User: The target is a ketosteroid isomerase-like protein from Actinoplanes.

Target sequence: MERDLPDVIAEITAAFEAYERALVADDVEGILAFFAPAAVRFGIADQQIGIEEQARWRRAQGGLPPGRRLKDTIIQGYGESVAVVTTLFGYPGSDVLGRQSQTWVRLPEGWRIVTAHVSEPARQPT

Starting binder: PGSSPFLPDEAYRAVLPHLQRQVEGSARHLLRLALEEGKSPDDPEVRAHRAWIEAFLRRKGIMAESGRPSFEEILEGLRRFFFEN

Predicted complex (target, then binder):
Amino acid sequence: MERDLPDVIAEITAAFEAYERALVADDVEGILAFFAPAAVRFGIADQQIGIEEQARWRRAQGGLPPGRRLKDTIIQGYGESVAVVTTLFGYPGSDVLGRQSQTWVRLPEGWRIVTAHVSEPARQPT
Amino acid sequence: PGSSPFLPDEAYRAVLPHLQRQVEGSARHLLRLALEEGKSPDDPEVRAHRAWIEAFLRRKGIMAESGRPSFEEILEGLRRFFFEN
Repeated sequence: MERDLPDVIAEITAAFEAYERALVADDVEGILAFFAPAAVRFGIADQQIGIEEQARWRRAQGGLPPGRRLKDTIIQGYGESVAVVTTLFGYPGSDVLGRQSQTWVRLPEGWRIVTAHVSEPARQPT
Repeated sequence: PGSSPFLPDEAYRAVLPHLQRQVEGSARHLLRLALEEGKSPDDPEVRAHRAWIEAFLRRKGIMAESGRPSFEEILEGLRRFFFEN
């Protein structure tokens, strides 16, 4: 299985950047368009199995706080049809960096997220 | 018993600290911009964080749907969220 094929990396980079723009803009329908119908998402304190659950959850939420920034984003390609994107993310006013992992597959309609996981580190006792 | 239409009671209790962290982070940054950095109310970043906090408090039923709240009213809304929620 070839790693990091140039066309895969270019396509996933563009798709991930478009996904993040939709997320920051709270463009719910634009966000949902990046997920496969059966995609599973584990959020920091929520979960959705399949796009219908995700749609209900996102339509009920407000947008993210302003100032989301990504850090140390890694894109890995595996053959022609699978990619993994991982990144740290943060917001102004907090030292906590969240973690986001996504598995993308190339479907006939384009690249789609099939699994997403978002977490925060456990709070340290002081 | 399920008091939340979207989350079981156990799941709601688990998500509450995260919701508080988001609001606290945004509120802390707004106060830093206004009080420590002396940014005007018209500064785009100040306006963005203030607007997000106002929308959050309105969605929680803590702040009135209309009007332009004073800075003090926003701080009181935040106090109610942290200590009465």

Model: Every structure and binding outcome here is predicted, and none is measured.

User: Is binding to the target diminished in the binder variant with R21Y, R28P and R32Y?

Model: Yes, predicted binding is diminished. The binder gives up R21's salt bridge to target E120 and R28's hydrogen bond to the backbone of target G93, which R32 only grazes. Proline may also distort helix 2. The variant has no reliable placement, so its contacts are unknown.

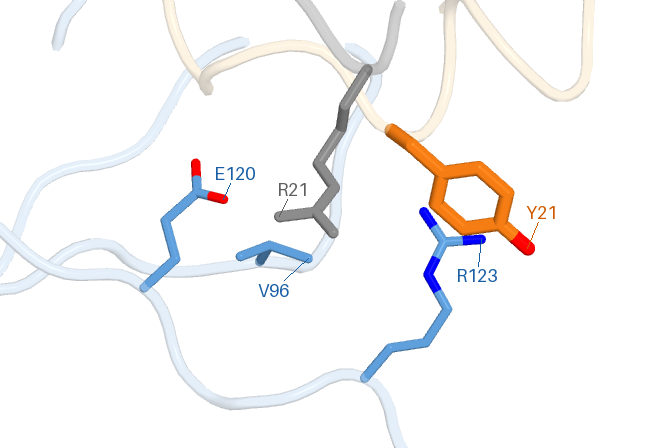
R21Y overlaid on the parent's pose, with the old side chain gray, the new one orange, and target V96, E120 and R123 blue. Dashes in these pictures mark polar contacts in a single prediction; only those that persist from model to model count as bonds in the text.

User: Should I prioritize F6M, R21K, R28L and R32A when choosing which binders to make?

Model: No, predicted binding falls, and the docking becomes uncertain. This step replaces the same arginines, plus binder F6, a loop residue resting on target A60. Leucine cannot reproduce arginine's side-chain hydrogen bond, but no single mutation can be blamed.

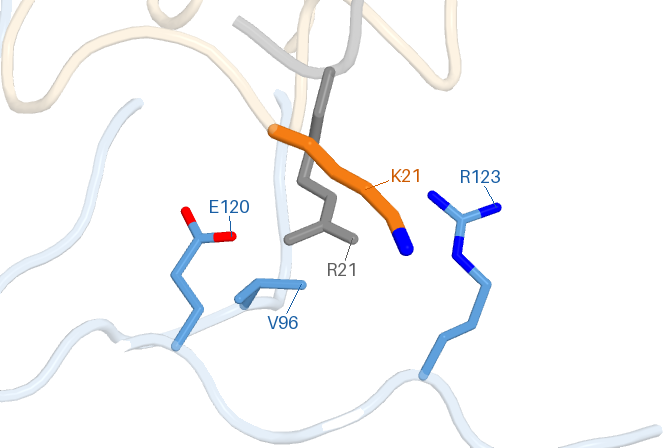
R21K overlaid on the parent's pose, near target V96, E120 and R123.

User: Evaluate the effect of E45K, H49R and R59Y on affinity.

Model: Predicted affinity decreases. Along binder helix 3, E45 brushes target P92, H49 lies against target P66, and R59 against target G62. The replacements may fit these loops poorly, though there is no dependable pose to show how.

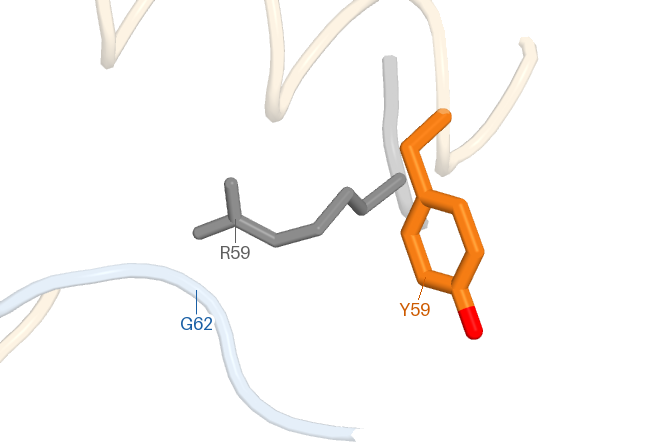
R59Y overlaid on the parent's pose, near target G62.

User: Is binding diminished with H18F, R21K and R28Q?

Model: Yes, it is computed to weaken, leaving the binder's position unclear. Binder H18 sits against target I44 and hydrogen-bonds to target E120. Phenylalanine could preserve the packing but not the bond, and replacing both arginines may add to the loss.

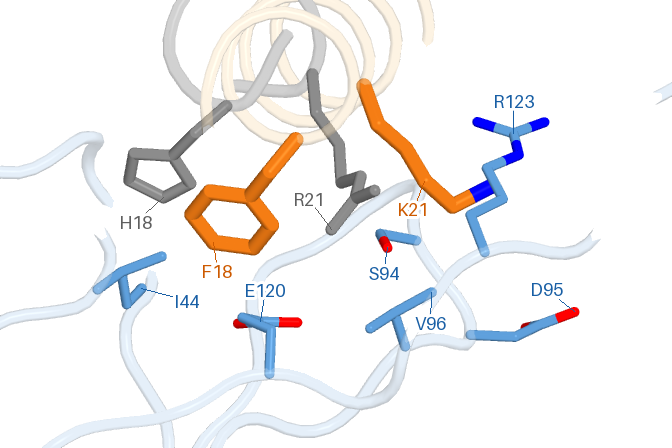
R21K and H18F near target I44, V96, E120 and R123.

User: Should I prioritize H29I?

Model: No, deprioritize it; expected binding falls. Binder H29, in helix 2, rests on target P92, whereas the variant finds no convincing pose. A flat ring may suit that proline better than a branched side chain.

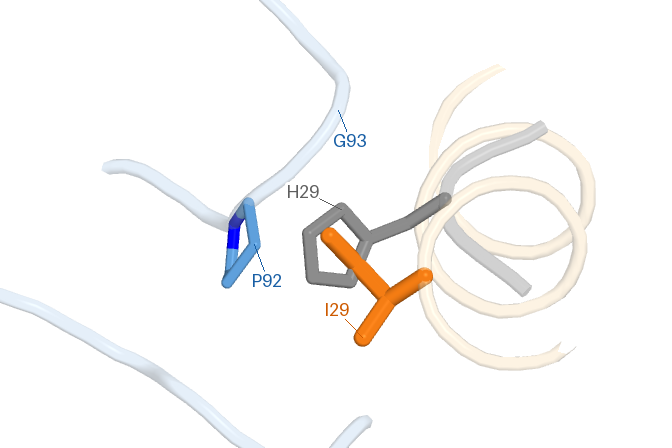
H29I near target P92 and G93.

User: How do G25M, S26A, H29T and A48G affect affinity?

Model: Modelled affinity decreases, with no trustworthy complex. Binder G25 and S26 only skim the target, while H29 and A48 meet target P92 and P66, respectively. Losing the ring, adding methionine's bulk or loosening helix 3 with glycine could each contribute.

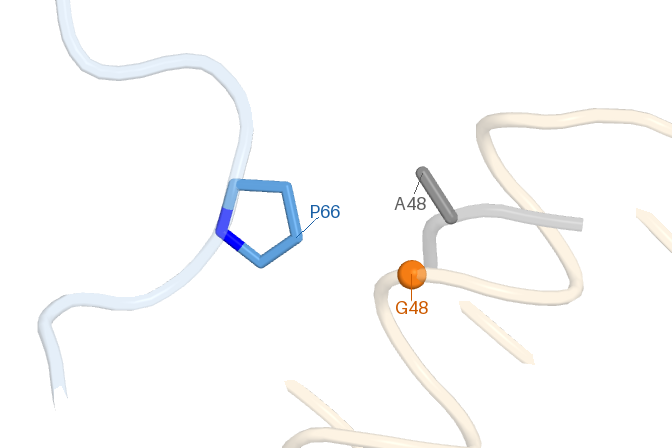
A48G near target P66.

User: Is binding diminished in the W52G variant?

Model: Yes, predicted binding is diminished. Binder W52, in helix 3, hydrogen-bonds to the backbone of target G63 and L64 and lies across target L64, P65 and P66. Glycine has no side chain for either job, which probably explains why the variant cannot be placed reliably.

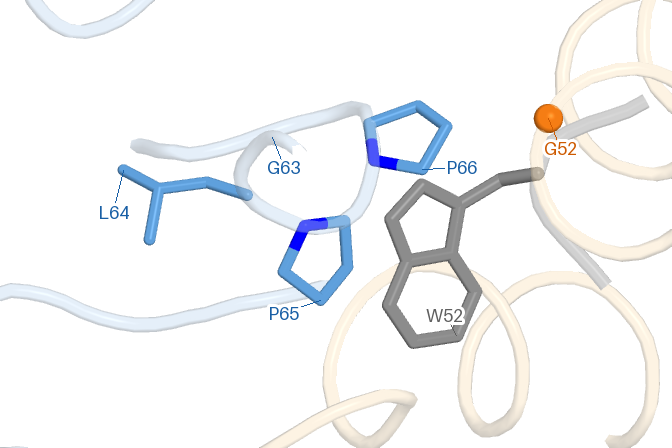
W52G overlaid on the parent's pose, near target G63 through P66.

User: Should I prioritize H49Y?

Model: Yes, prioritize it; predicted binding rises. Binder Y49 keeps histidine's packing against target P66 and adds a hydrogen bond to that residue's backbone, plausibly because its hydroxyl reaches farther. This variant becomes the parent sequence.

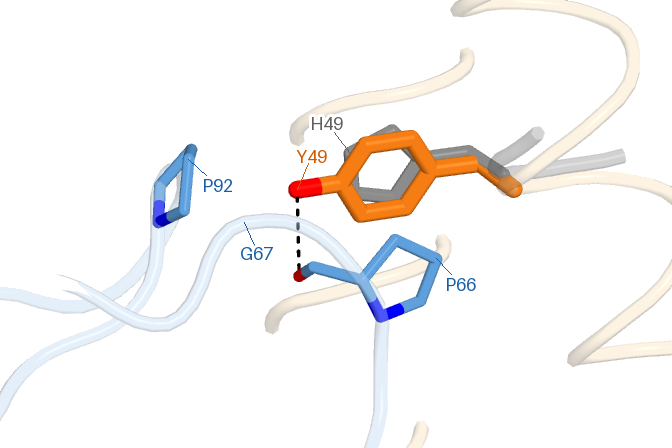
H49Y near target P66, G67 and P92.

User: Evaluate the effect of H29Y on affinity.

Model: Computed affinity decreases. Either ring at binder position 29 lies against target P92, so the contacts do not explain the drop. The parent sequence keeps H29.

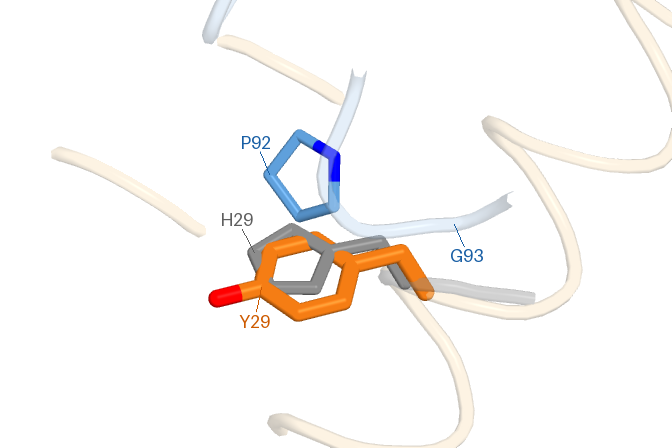
H29Y near target P92 and G93.

User: Do Q22Y, W52I and R59Q diminish binding?

Model: Yes, predicted binding is greatly diminished, and no clear pose emerges. In the parent sequence, Q22 leans on target P65, and R59 now only grazes target A60 through G62. Isoleucine cannot make binder W52's hydrogen bonds, a plausible cost that this step does not isolate.

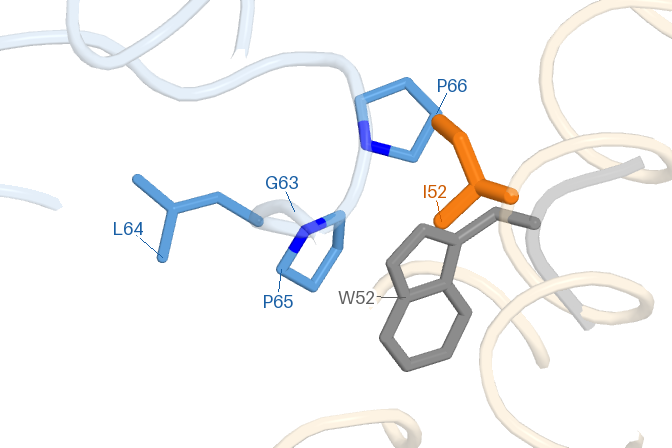
W52I overlaid on the parent's pose, near target G63 through P66.

User: Is A48F worth prioritizing?

Model: No, expected binding falls sharply. Binder A48 fits against target P66 with just a methyl group. A phenyl ring probably crowds that spot, although the variant's placement is too uncertain to confirm a clash.

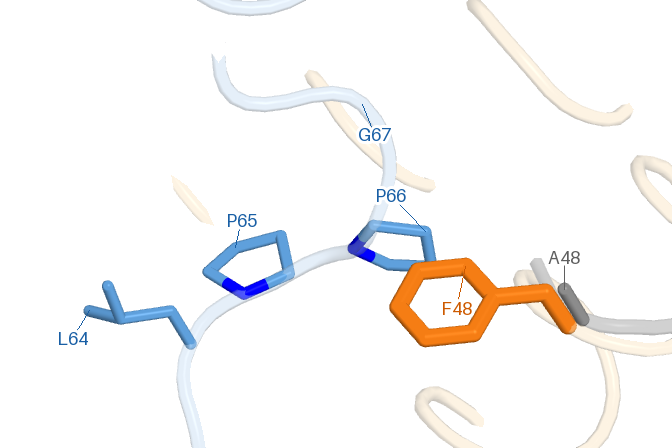
A48F overlaid on the parent's pose, near target L64 through G67.

User: What do H18R, H29L and W52V do to affinity?

Model: Predicted affinity decreases steeply, with no credible docking. The binder loses the rings that meet target I44, P92 and the G63 to P66 loop. Their flat surfaces and hydrogen bonds are likely missed, but their contributions cannot be separated here.

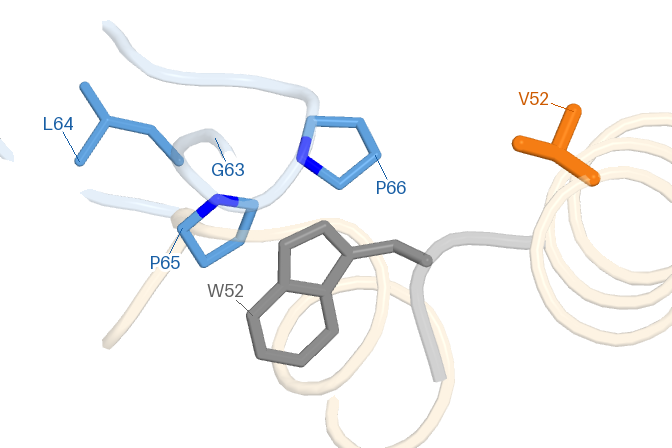
W52V overlaid on the parent's pose, near target G63 through P66.

User: Is binding diminished by R21K alone?

Model: Yes, greatly, according to the prediction. Binder R21 forms a salt bridge with target E120 and, in this parent sequence, lies against target V96. Lysine keeps the charge yet yields no reliable pose, suggesting that arginine's reach and flat, hydrogen-bonding tip matter.

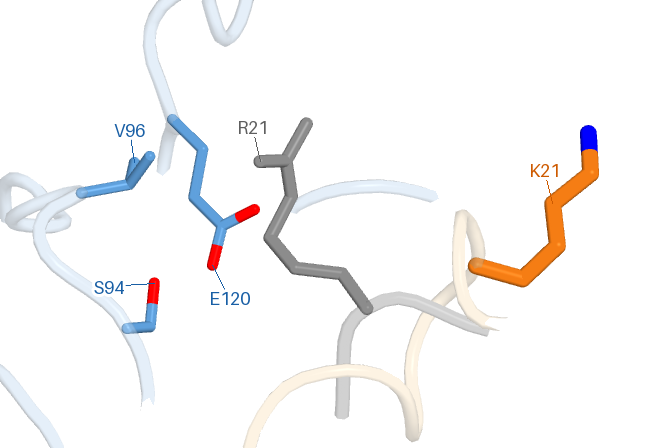
R21K near target S94, V96 and E120.

User: Should I prioritize L19E, Q22E and H29Y together?

Model: Yes, predicted binding rises greatly, and this becomes the parent sequence. Binder E19 grazes target Q61, where L19 has no consistent contact. Binder E22 still meets target P65, though near the like charge of target E120, and binder Y29 maintains the contact with target P92. Packing is lost between binder V15 and target A45, and between binder A48 and target P66.

These contacts do not explain the gain. Since H29Y alone is unfavorable, the benefit presumably involves one or both glutamates, or the combination.

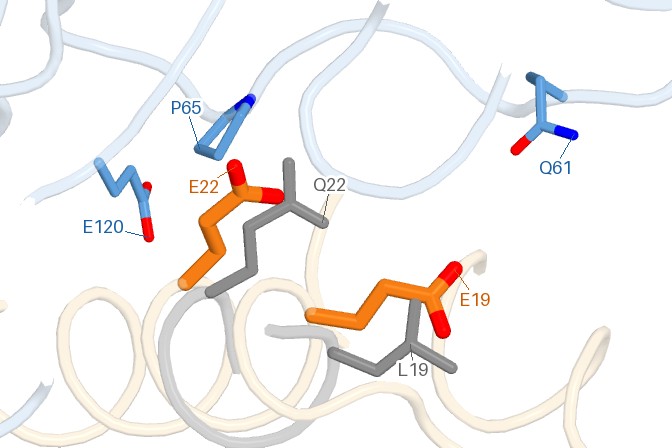
Q22E and L19E near target Q61, P65 and E120.

User: Evaluate the effect of P8D, Y49H, G67K and I74L on affinity.

Model: Modelled affinity increases, and all four mutations enter the parent sequence. Binder H49 stays against target P66 but lacks tyrosine's hydrogen bond, while binder A48 regains its contact with that proline. Binder positions 8 and 67, in loops, and 74, in helix 4, make no lasting target contact before or after. They might act through the binder's fold, but the cause is unresolved.

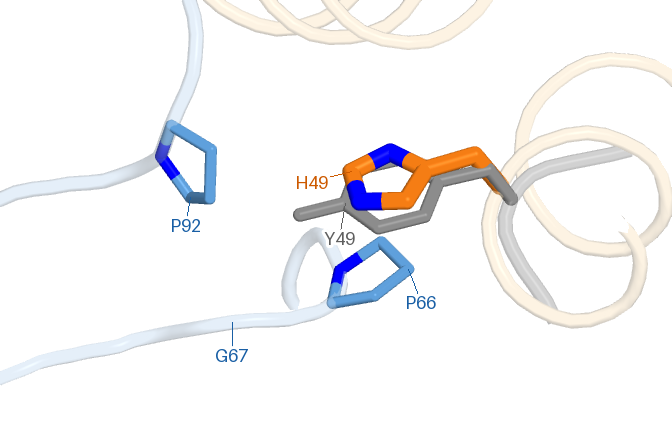
Y49H near target P66, G67 and P92.

User: Is binding diminished in the E22Q variant?

Model: No, predicted binding is about the same, so the parent sequence keeps E22. Both side chains rest on target P65, and removing the like charge near target E120 brings no evident benefit. This hints that L19E matters more than Q22E in their shared gain, though it is never tested alone.

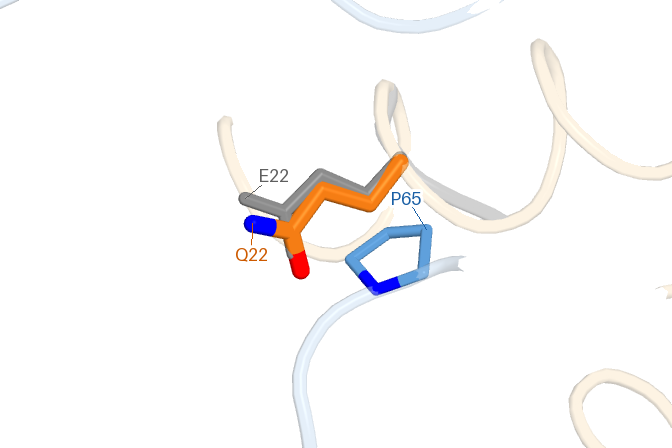
E22Q near target P65.

User: Which design is best overall?

Model: The one carrying P8D, L19E, Q22E, H29Y, G67K and I74L. It is predicted to bind far better than the starting binder, with a confidently modelled interface.

Final sequence: PGSSPFLDDEAYRAVLPHEQREVEGSARYLLRLALEEGKSPDDPEVRAHRAWIEAFLRRKGIMAESKRPSFEELLEGLRRFFFEN

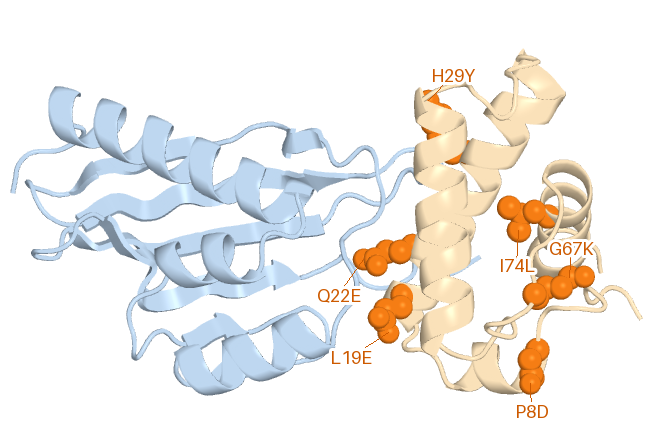
The final complex, with the target pale blue, the binder pale orange and side chains that differ from the start as orange spheres.

User: What does this target want from a binder?

Model: The predictions favor two helices fitted against the target's proline- and glycine-rich loops. On binder helix 2, they favor arginine at 21 for the salt bridge to target E120, and either glutamine or glutamate at 22 against target P65. Position 29 seems to want a ring against target P92, with tyrosine favored only alongside L19E and Q22E. The best design also retains H18 against target I44 and R28 bonded to the backbone of target G93, though neither is changed alone.

On binder helix 3, they favor tryptophan at 52, which combines packing and backbone hydrogen bonds along target G63 to P66. Target P66 is also met by a small alanine at 48 and a ring at 49, where tyrosine helps as a single mutation but histidine serves in the best design. Binder R59 remains against target G62.

The predictions argue against lysine at binder position 21, isoleucine at 29, a bulky ring at 48 and shrinking W52. They also favor keeping mutations that help as a group together, even where contacts cannot explain the benefit.